# Mutating an antibody Fv against the quinol monooxygenase YgiN

Target, YgiN from Paenibacillus: MIIIHAELVIDSAHREAFLEKARATVEATLREEGNLGYKLYEDADRPNTFLFVEKWASKEAIDLHGKSEYFTSFFAAASGWLQAPFKPEIFVVQAPAQ

Starting Fv: VH: QVQLVQSGAEVKKPGSSVKVSCKASGGTSSVKYLSWVRQAPGQGLEWMGWITFRNGETNYAQKFQGRVIITADESSNTAYMELNSLKSEDTAVYYCAKLNHYLAKVGGKDTEVITVIWGQGTMVTVSS VL: DIVLTQTPLSLPVSLGDQASISCRSSQSLEDIYGRTFLHWYLQKPGQSPKLLIYKVSNRASGVPDRFSGSGSGTDFTLKISRVEAEDLGVYFCSQDQYNQPQTFGAGTKLELK

Predicted complex (target, then binder):
Amino acid sequence: MIIIHAELVIDSAHREAFLEKARATVEATLREEGNLGYKLYEDADRPNTFLFVEKWASKEAIDLHGKSEYFTSFFAAASGWLQAPFKPEIFVVQAPAQ
Amino acid sequence: QVQLVQSGAEVKKPGSSVKVSCKASGGTSSVKYLSWVRQAPGQGLEWMGWITFRNGETNYAQKFQGRVIITADESSNTAYMELNSLKSEDTAVYYCAKLNHYLAKVGGKDTEVITVIWGQGTMVTVSS
Amino acid sequence: DIVLTQTPLSLPVSLGDQASISCRSSQSLEDIYGRTFLHWYLQKPGQSPKLLIYKVSNRASGVPDRFSGSGSGTDFTLKISRVEAEDLGVYFCSQDQYNQPQTFGAGTKLELK
């Protein structure tokens, strides 16, 4: 199982546009067969600092996600709204016990 | 359109420090973060670090850790790069730069477009 | 750090020639989402670098279609189909993977024979 922590620091002027695209991306991503979880969080003390917590069955599942139009469109827009460079963390972990 | 305007050339002695400024001006948007890159004469480009204007968060290249101090003043849209304990090897042109990302349609498909804004460069010469 | 190795370091040409420049990275430049942040710059004497190609194969605004980029993984190529006088200068590849310090190739000087 692969976990991704994708932090995005978003310009406050684009918060609402970001959230609209992000919600659509979450909804679509949860329907992908290889996705095991996909949630957006916001830092309680830092408005507009967001974290995607992503859980994937395999690298292949992530590759398919990365090619989707909804992800590429979302990330292209979000990249233009960043207040800091994007710095994702990737963890390769054993899947939890069933 | 944003422009990055840097301070003028400097001549320094070994062991001293230099502080180069980079002011973002023009256009309607402020620069949120930027990088510093240097180029020794006849050499390639070398990334030094980046800074965010909002909170002053920095990330330095390992080679410069402990000698470089990058700061920013959000109210003036100006970033500064200070390099301490100068050596002749630090003779270079110092650039500030910002990559910009935006969404555009290319051939009917949503595509991330990248542009880059470079400062004009600041020559720093370190000689005895 | 990711090392980018450019070949050749000097490329003598005649105007109208095709030119080809290689950039090889010490590791894959593909990120976890399958995107590759490999760029090409042209720098003329006394000027700042100018972006030519971004993300392997995309021409920056105003860049003529005689410039093309290709490659994947660790091997990348910049091609100029017919060299013009304005194309002379030093070409750099660069990577800016999110979790890596930005790095640059040593440069390829495109010059007249």
């Amino acid at each position: 199982m692969i976990i991704i922590h994708a932090e995005l620091v978003i310009d406050s002027a684009h918060r609402e546009a970001f959230l609209e695209k992000a919600r659509a991306t979450v909804e679509a991503t949860l329907r992908e067969e290889g996705n095991l979880g996909y949630k957006l969080y916001e830092d309680a003390d830092r408005p507009n600092t967001f974290l995607f917590v992503e859980k994937w069955a395999s690298k292949e599942a992530i590759d398919l996600h990365g090619k989707s139009e909804y992800f590429t469109s979302f990330f292209a827009a979000a990249s233009g709204w960043l207040q800091a460079p994007f710095k994702p963390e990737i963890f390769v972990v054993q899947a939890p016990a069933q | 359109q944003v422009q990055l305007v840097q301070s003028g050339a400097e001549v320094k002695k070994p062991g001293s420090s230099v502080k180069v400024s980079c002011k973002a001006s023009g256009g309607t948007s402020s620069v949120k973060y930027l990088s510093w890159v240097r180029q020794a004469p006849g050499q390639g480009l070398e990334w030094m670090g980046w800074i965010t204007f909002r909170n002053g968060e920095t990330n330095y290249a390992q080679k410069f850790q402990g000698r470089v101090i990058i700061t920013a003043d959000e109210s003036s849209n100006t970033a500064y790069m200070e390099l301490n304990s100068l050596k002749s090897e630090d003779t270079a042109v110092y650039y500030c730069a910002k990559l910009n990302h935006y969404l555009a349609k290319v051939g009917g498909k949503d595509t991330e477009v990248i542009t880059v804004i470079w400062g004009q460069g600041t020559m720093v010469t370190v000689s005895s | 750090d990711i090392v980018l190795t450019q070949t050749p370091l000097s490329l003598p040409v005649s105007l109208g020639d095709q030119a080809s420049i290689s950039c090889r990275s010490s590791q894959s430049l593909e990120d976890i989402y399958g995107r590759t942040f490999l760029h090409w710059y042209l720098q003329k004497p006394g000027q700042s670098p100018k972006l030519l190609i971004y993300k392997v194969s995309n021409r920056a605004s105003g860049v003529p279609d005689r410039f093309s980029g290709s490659g994947s993984g660790t091997d990348f190529t910049l091609k100029i189909s017919r060299v013009e006088a304005e194309d002379l200068g030093v070409y750099f590849c660069s990577q800016d993977q999110y979790n890596q310090p930005q790095t640059f190739g040593a440069g390829t000087k495109l010059e007249l024979k």

Heavy- and light-chain residues carry the prefixes H: and L:, and target residues have none. Numbering is sequential along each chain rather than following an antibody scheme.

The site combined helix, strand and loop. CDR-L1 met strand residues I4, E54 and I90 along with helical residues including I62, H65, F71 and F75. CDR-H3 lay against the helical surface from S73 to S79, while CDR-H1, CDR-H2 and CDR-L3 covered the loop from L82 to P88.

All structures and effects here came from comparing computed models, and none was measured. Each variant was built on and compared with the incumbent, the best design up to that point.

## 1. L:Q97→I

The mutation L:Q97→I was computed to be favorable, and the variant became the incumbent. Neither glutamine nor isoleucine made a steady target contact at this CDR-L3 position, so the contacts did not explain the gain. The branched, nonpolar side chain may have helped indirectly by supporting the loop that presents L:Y98 and L:N99.

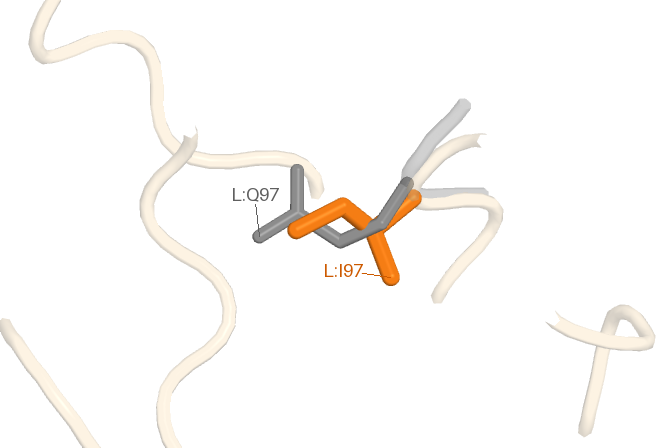
L:Q97→I is shown with the old side chain in gray and the new one in orange; target residues, blue in the close-ups, are too distant to be drawn here. Dashes in these pictures mark polar contacts in a single prediction; the text goes by what most predictions agree on, which may be fewer bonds.

## 2. L:Y33→N

With L:Y33→N, predicted binding was far weaker. This CDR-L1 tyrosine had packed against I4, E54, I62, H65, F71 and F86 while hydrogen bonding to E54. The asparagine variant could not be placed reliably on the target. Asparagine can form hydrogen bonds, but it probably lacked the reach and nonpolar surface to fill this pocket.

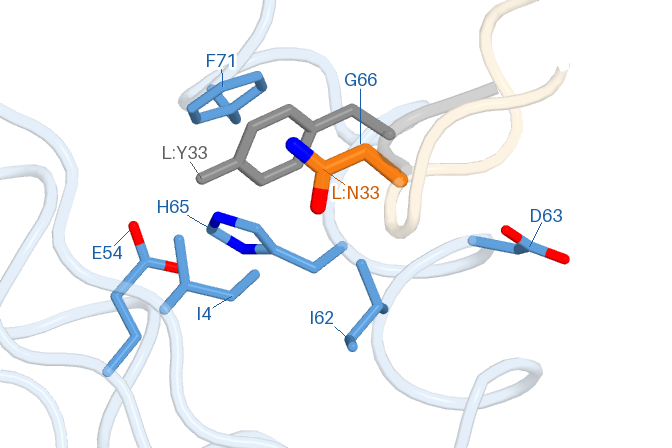
L:Y33→N is shown with target residues I4, E54, I62, H65 and F71.

## 3. L:R35→M

L:R35→M left predicted affinity about the same, and the incumbent stayed. Arginine at this CDR-L1 position had packed against F75. Methionine reached both F71 and F75, and elsewhere H:K109 came to rest against E69. The added contacts brought no net benefit, but the result suggested that the positive charge was dispensable beside these aromatic rings.

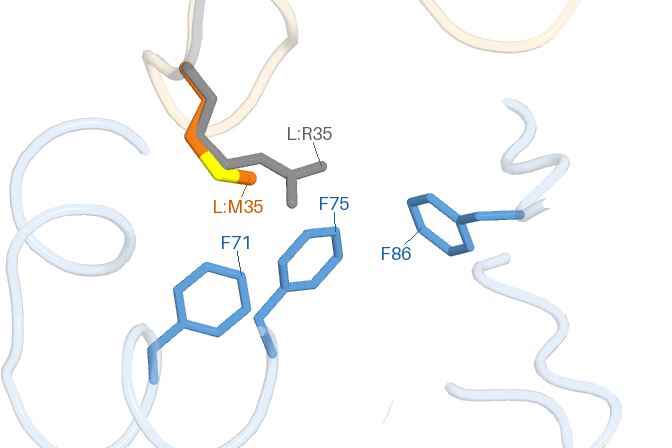
L:R35→M is shown with target residues F71, F75 and F86.

## 4. H:D110→R

The predicted effect of H:D110→R was strongly negative. In CDR-H3, the aspartate had packed against helical S73 and formed a hydrogen bond with it. With arginine, the complex had no dependable modelled arrangement. A short hydrogen-bond acceptor had become a long, positively charged donor, and either the bulk or the chemistry could have been responsible.

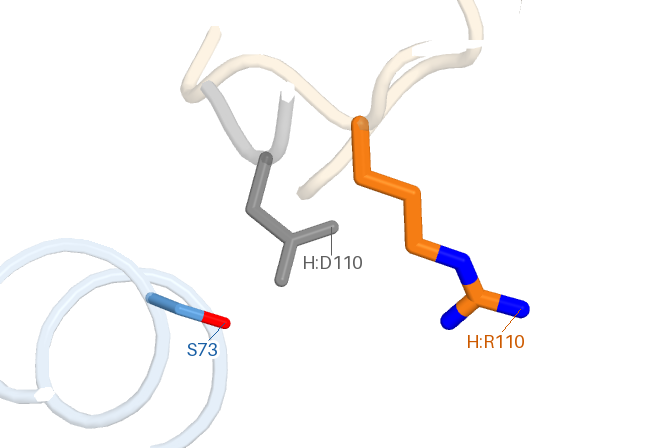
H:D110→R is shown with target residue S73.

## 5. L:Y98→N

Predicted binding was essentially unchanged by L:Y98→N, which was not kept. The smaller asparagine packed against F86 and P88, just as the CDR-L3 tyrosine had, so the ring appeared unnecessary here. A hydrogen bond from H:E112 to S79, present in the starting design but absent from the incumbent, also returned.

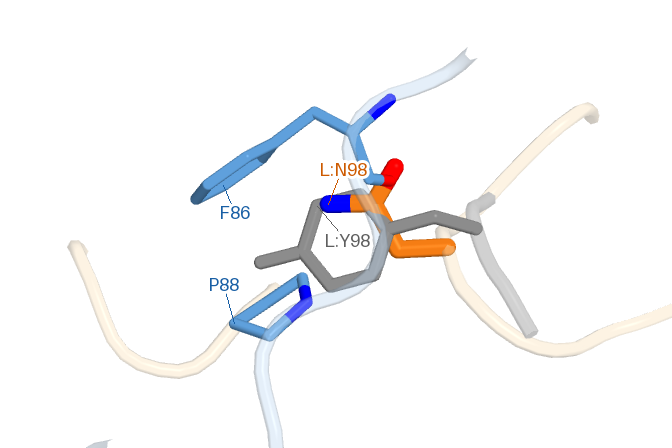
L:Y98→N is shown with target residues F86 and P88.

## 6. H:D110→S

H:D110→S was expected to hurt, though less than arginine had. Serine only grazed S73, giving up the aspartate's hydrogen bond and close packing. Since a small residue also fell short, excess bulk could not be the whole explanation at this position. The carboxylate seemed to offer the reach and accepting ability that suited S73.

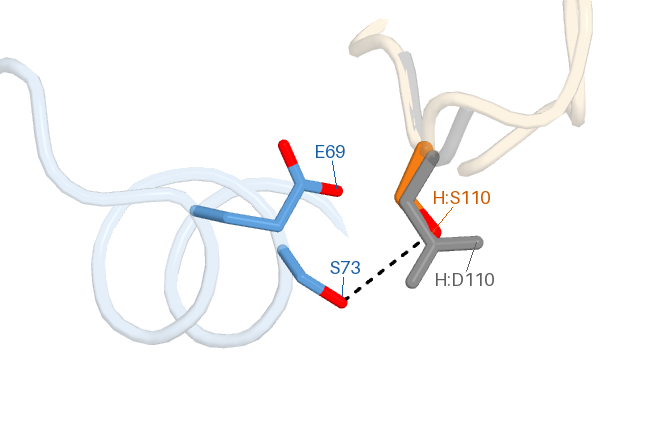
H:D110→S is shown with target residues E69 and S73.

## 7. L:Y33→L

Predicted affinity was much lower with L:Y33→L, and the binding orientation became uncertain. Leucine should suit nonpolar neighbors such as I62 and F71, but it is shorter than tyrosine and cannot hydrogen bond to E54. Hydrophobic character alone was apparently insufficient for this pocket.

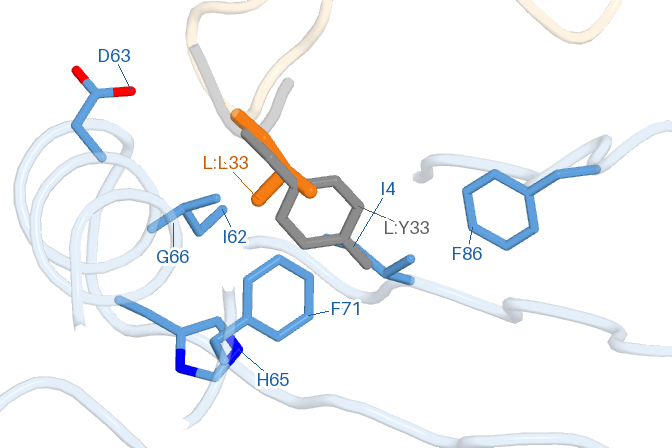
L:Y33→L is shown with target residues I4, I62, H65, F71 and F86.

## 8. L:Y33→R

L:Y33→R was computed to be highly unfavorable. Arginine formed a salt bridge with E54, hydrogen bonded to H65 and packed against I62 and F71. However, the tyrosine's contacts with I4 and F86 disappeared, and neighboring L:I32 also lost touch with I4. The new polar interactions probably could not repay the lost packing and the cost of placing a charge among nonpolar residues.

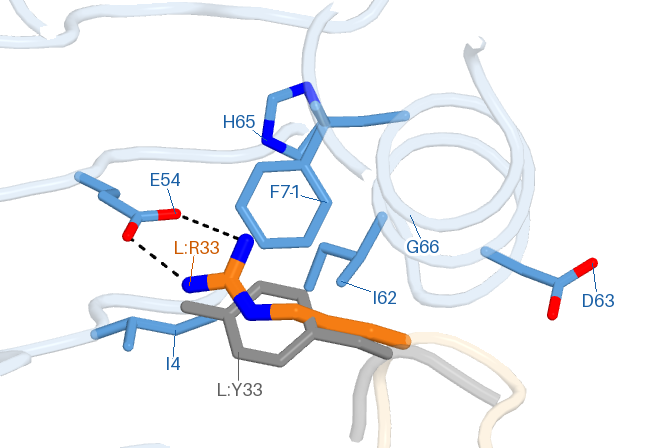
L:Y33→R is shown with target residues I4, E54, I62, H65 and F71.

## 9. H:L103→M

For H:L103→M, the predicted effect was neutral, so leucine was retained. Both residues packed from CDR-H3 against A76 and A77, and the hydrogen bond between H:E112 and S79 appeared again. Two alanines present a shallow helical surface, which likely gave the longer, more flexible methionine little extra to grip.

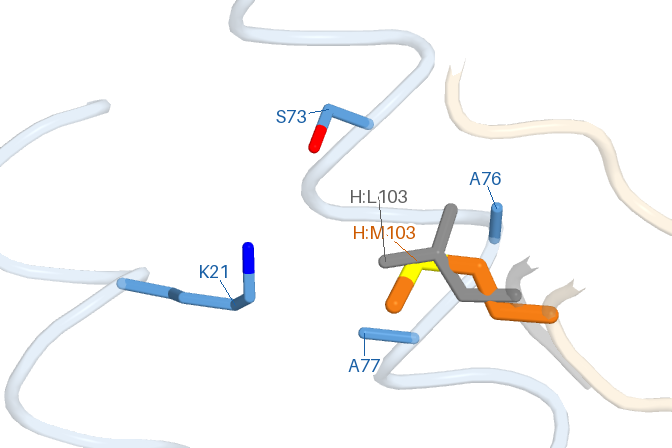
H:L103→M is shown with target residues K21, S73, A76 and A77.

## 10. L:Y33→F

L:Y33→F made predicted binding far weaker. Phenylalanine kept the ring and removed only the hydroxyl that bonded to E54, yet the model no longer settled on a trustworthy complex. Together with the asparagine, leucine and arginine variants, this suggested that the pocket needed both features of tyrosine: a ring for its nonpolar walls and a well-placed donor for E54.

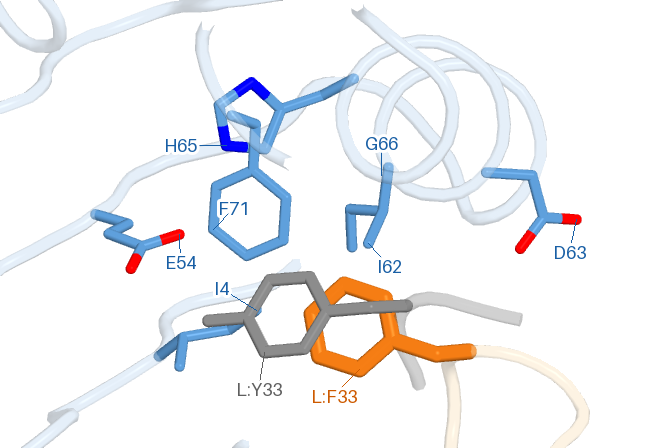
L:Y33→F is shown with target residues I4, E54, I62, H65 and F71.

## 11. H:R54→Y

Predicted affinity rose with H:R54→Y, and this variant, which also carried L:Q97→I, became the incumbent. The CDR-H2 arginine had only brushed Q83. Tyrosine packed against that loop residue and also reached V9 on a strand. Its broad, rigid ring plausibly covered this surface better than the flexible, charged arginine had.

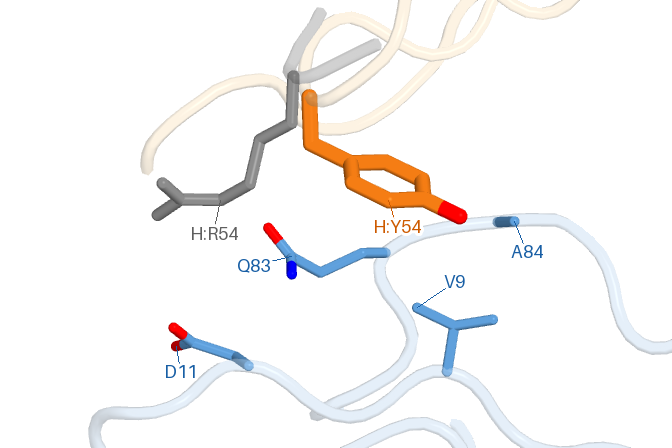
H:R54→Y is shown with target residues V9, D11, Q83 and A84.

## 12. L:R35→Y

L:R35→Y was expected neither to help nor to hurt, and arginine stayed. Tyrosine packed against F71 in place of F75. Elsewhere, H:Y33 picked up L82 while H:L103 lost A76. As with methionine, a different way of meeting the target's phenylalanines offered no clear advantage.

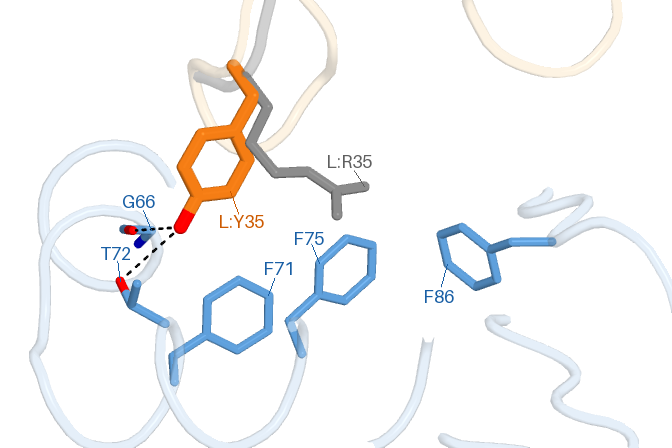
L:R35→Y is shown with target residues F71, F75 and F86.

## 13. H:L99→F

The computed effect of H:L99→F was negligible, leaving the incumbent in place. Neither leucine nor phenylalanine at this CDR-H3 position held a steady contact with the target. The larger ring appeared to be accommodated without adding anything to the interface.

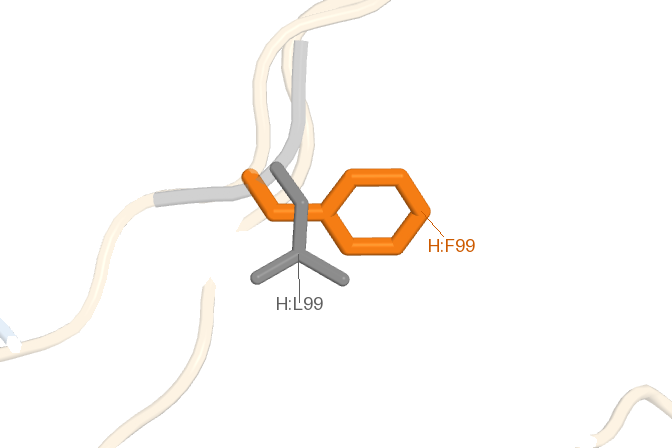
H:L99→F is shown with no target residue near enough to be drawn.

## 14. H:Y33→R

H:Y33→R sharply lowered predicted affinity. This tyrosine, in CDR-H1, had lain against Q83, A84 and P85, whereas the arginine variant yielded no reliable binding geometry. Aromatic rings pack well against proline and alanine, and these loop residues offered no negative charge to pair with arginine. Loss of that flat packing surface was a likely cause.

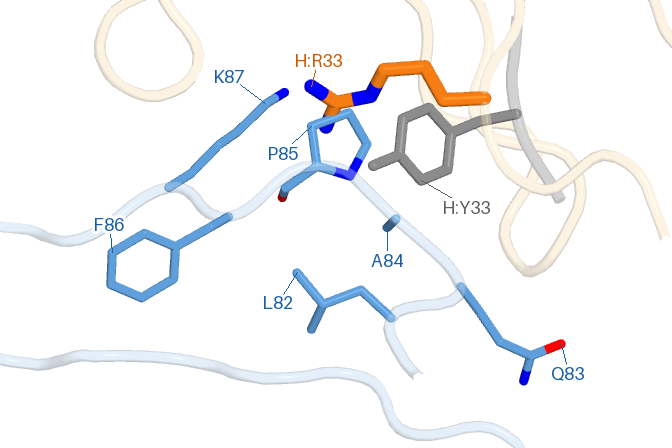
H:Y33→R, with the variant laid onto the earlier design's pose, is shown with target residues Q83, A84 and P85.

## 15. H:L103→Q

With H:L103→Q, predicted binding was comparable to the incumbent's, and the mutation was not adopted. Glutamine preserved the packing against A76 and A77 and added a hydrogen bond to the S73 backbone. H:E112 also bonded to S79 once more. The cost of taking a polar amide out of water may have offset the new bonds.

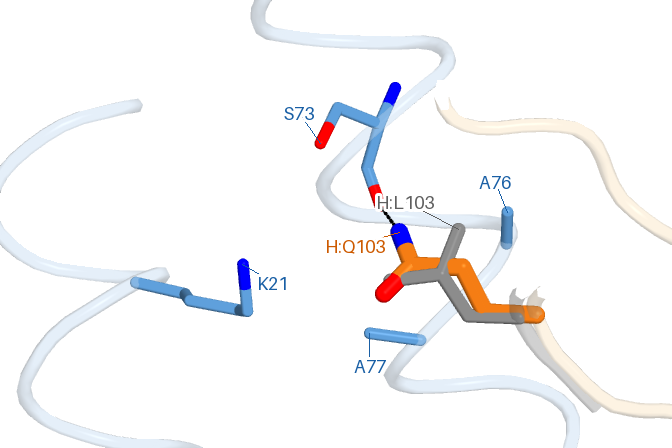
H:L103→Q is shown with target residues K21, S73, A76 and A77.

## 16. H:Y102→N

H:Y102→N made little difference to predicted affinity and was not carried forward. The CDR-H3 tyrosine had made only glancing contact with A76, and asparagine made no lasting target contact. This ring seemed to contribute little at the edge of the interface.

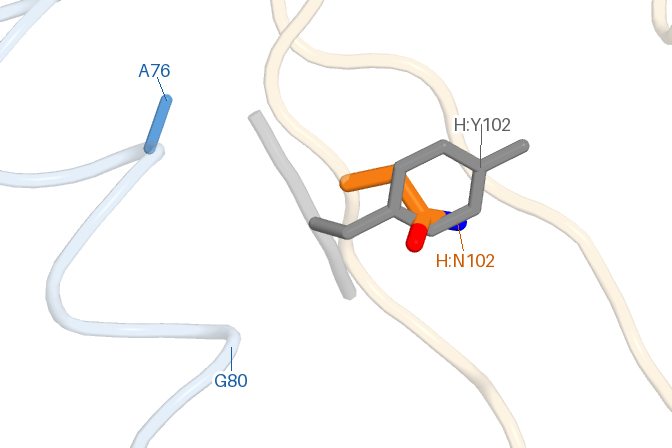
H:Y102→N is shown with target residues A76 and G80.

## The final design and the target's preferences

The best design was variant 11, L:Q97→I/H:R54→Y. Its interface was modelled with confidence, and its predicted binding was much stronger than that of the starting Fv.

Final Fv: VH: QVQLVQSGAEVKKPGSSVKVSCKASGGTSSVKYLSWVRQAPGQGLEWMGWITFYNGETNYAQKFQGRVIITADESSNTAYMELNSLKSEDTAVYYCAKLNHYLAKVGGKDTEVITVIWGQGTMVTVSS VL: DIVLTQTPLSLPVSLGDQASISCRSSQSLEDIYGRTFLHWYLQKPGQSPKLLIYKVSNRASGVPDRFSGSGSGTDFTLKISRVEAEDLGVYFCSQDIYNQPQTFGAGTKLELK

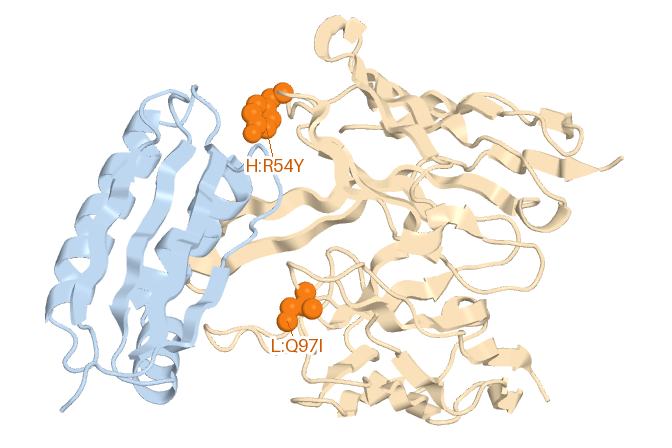
The whole final complex is shown with the target in pale blue, the binder in pale orange and the side chains that differ from the start as orange spheres.

The predictions favored tyrosine at L:33, combining a ring among I4, I62, H65, F71 and F86 with a hydroxyl for E54. They also favored an aromatic face at H:33 against Q83 to P85, and a short acceptor, aspartate, at H:110 beside S73. Tyrosine at H:54 usefully extended the packing to V9, while isoleucine at L:97 helped without a steady target contact.

L:I32, H:K32 and H:W50 also lined the final interface, and L:E30 lay near the like-charged D63, but none of these positions was varied. L:35, L:98, H:99, H:102 and H:103 tolerated the replacements tried, even though extra contacts there brought no predicted gain.

The changes to avoid, according to the predictions, were removing the ring or hydroxyl of L:Y33, shortening H:D110, and placing arginine at L:33, H:33 or H:110. The target's modelled preference was for close aromatic packing with polar groups positioned to meet E54 and S73.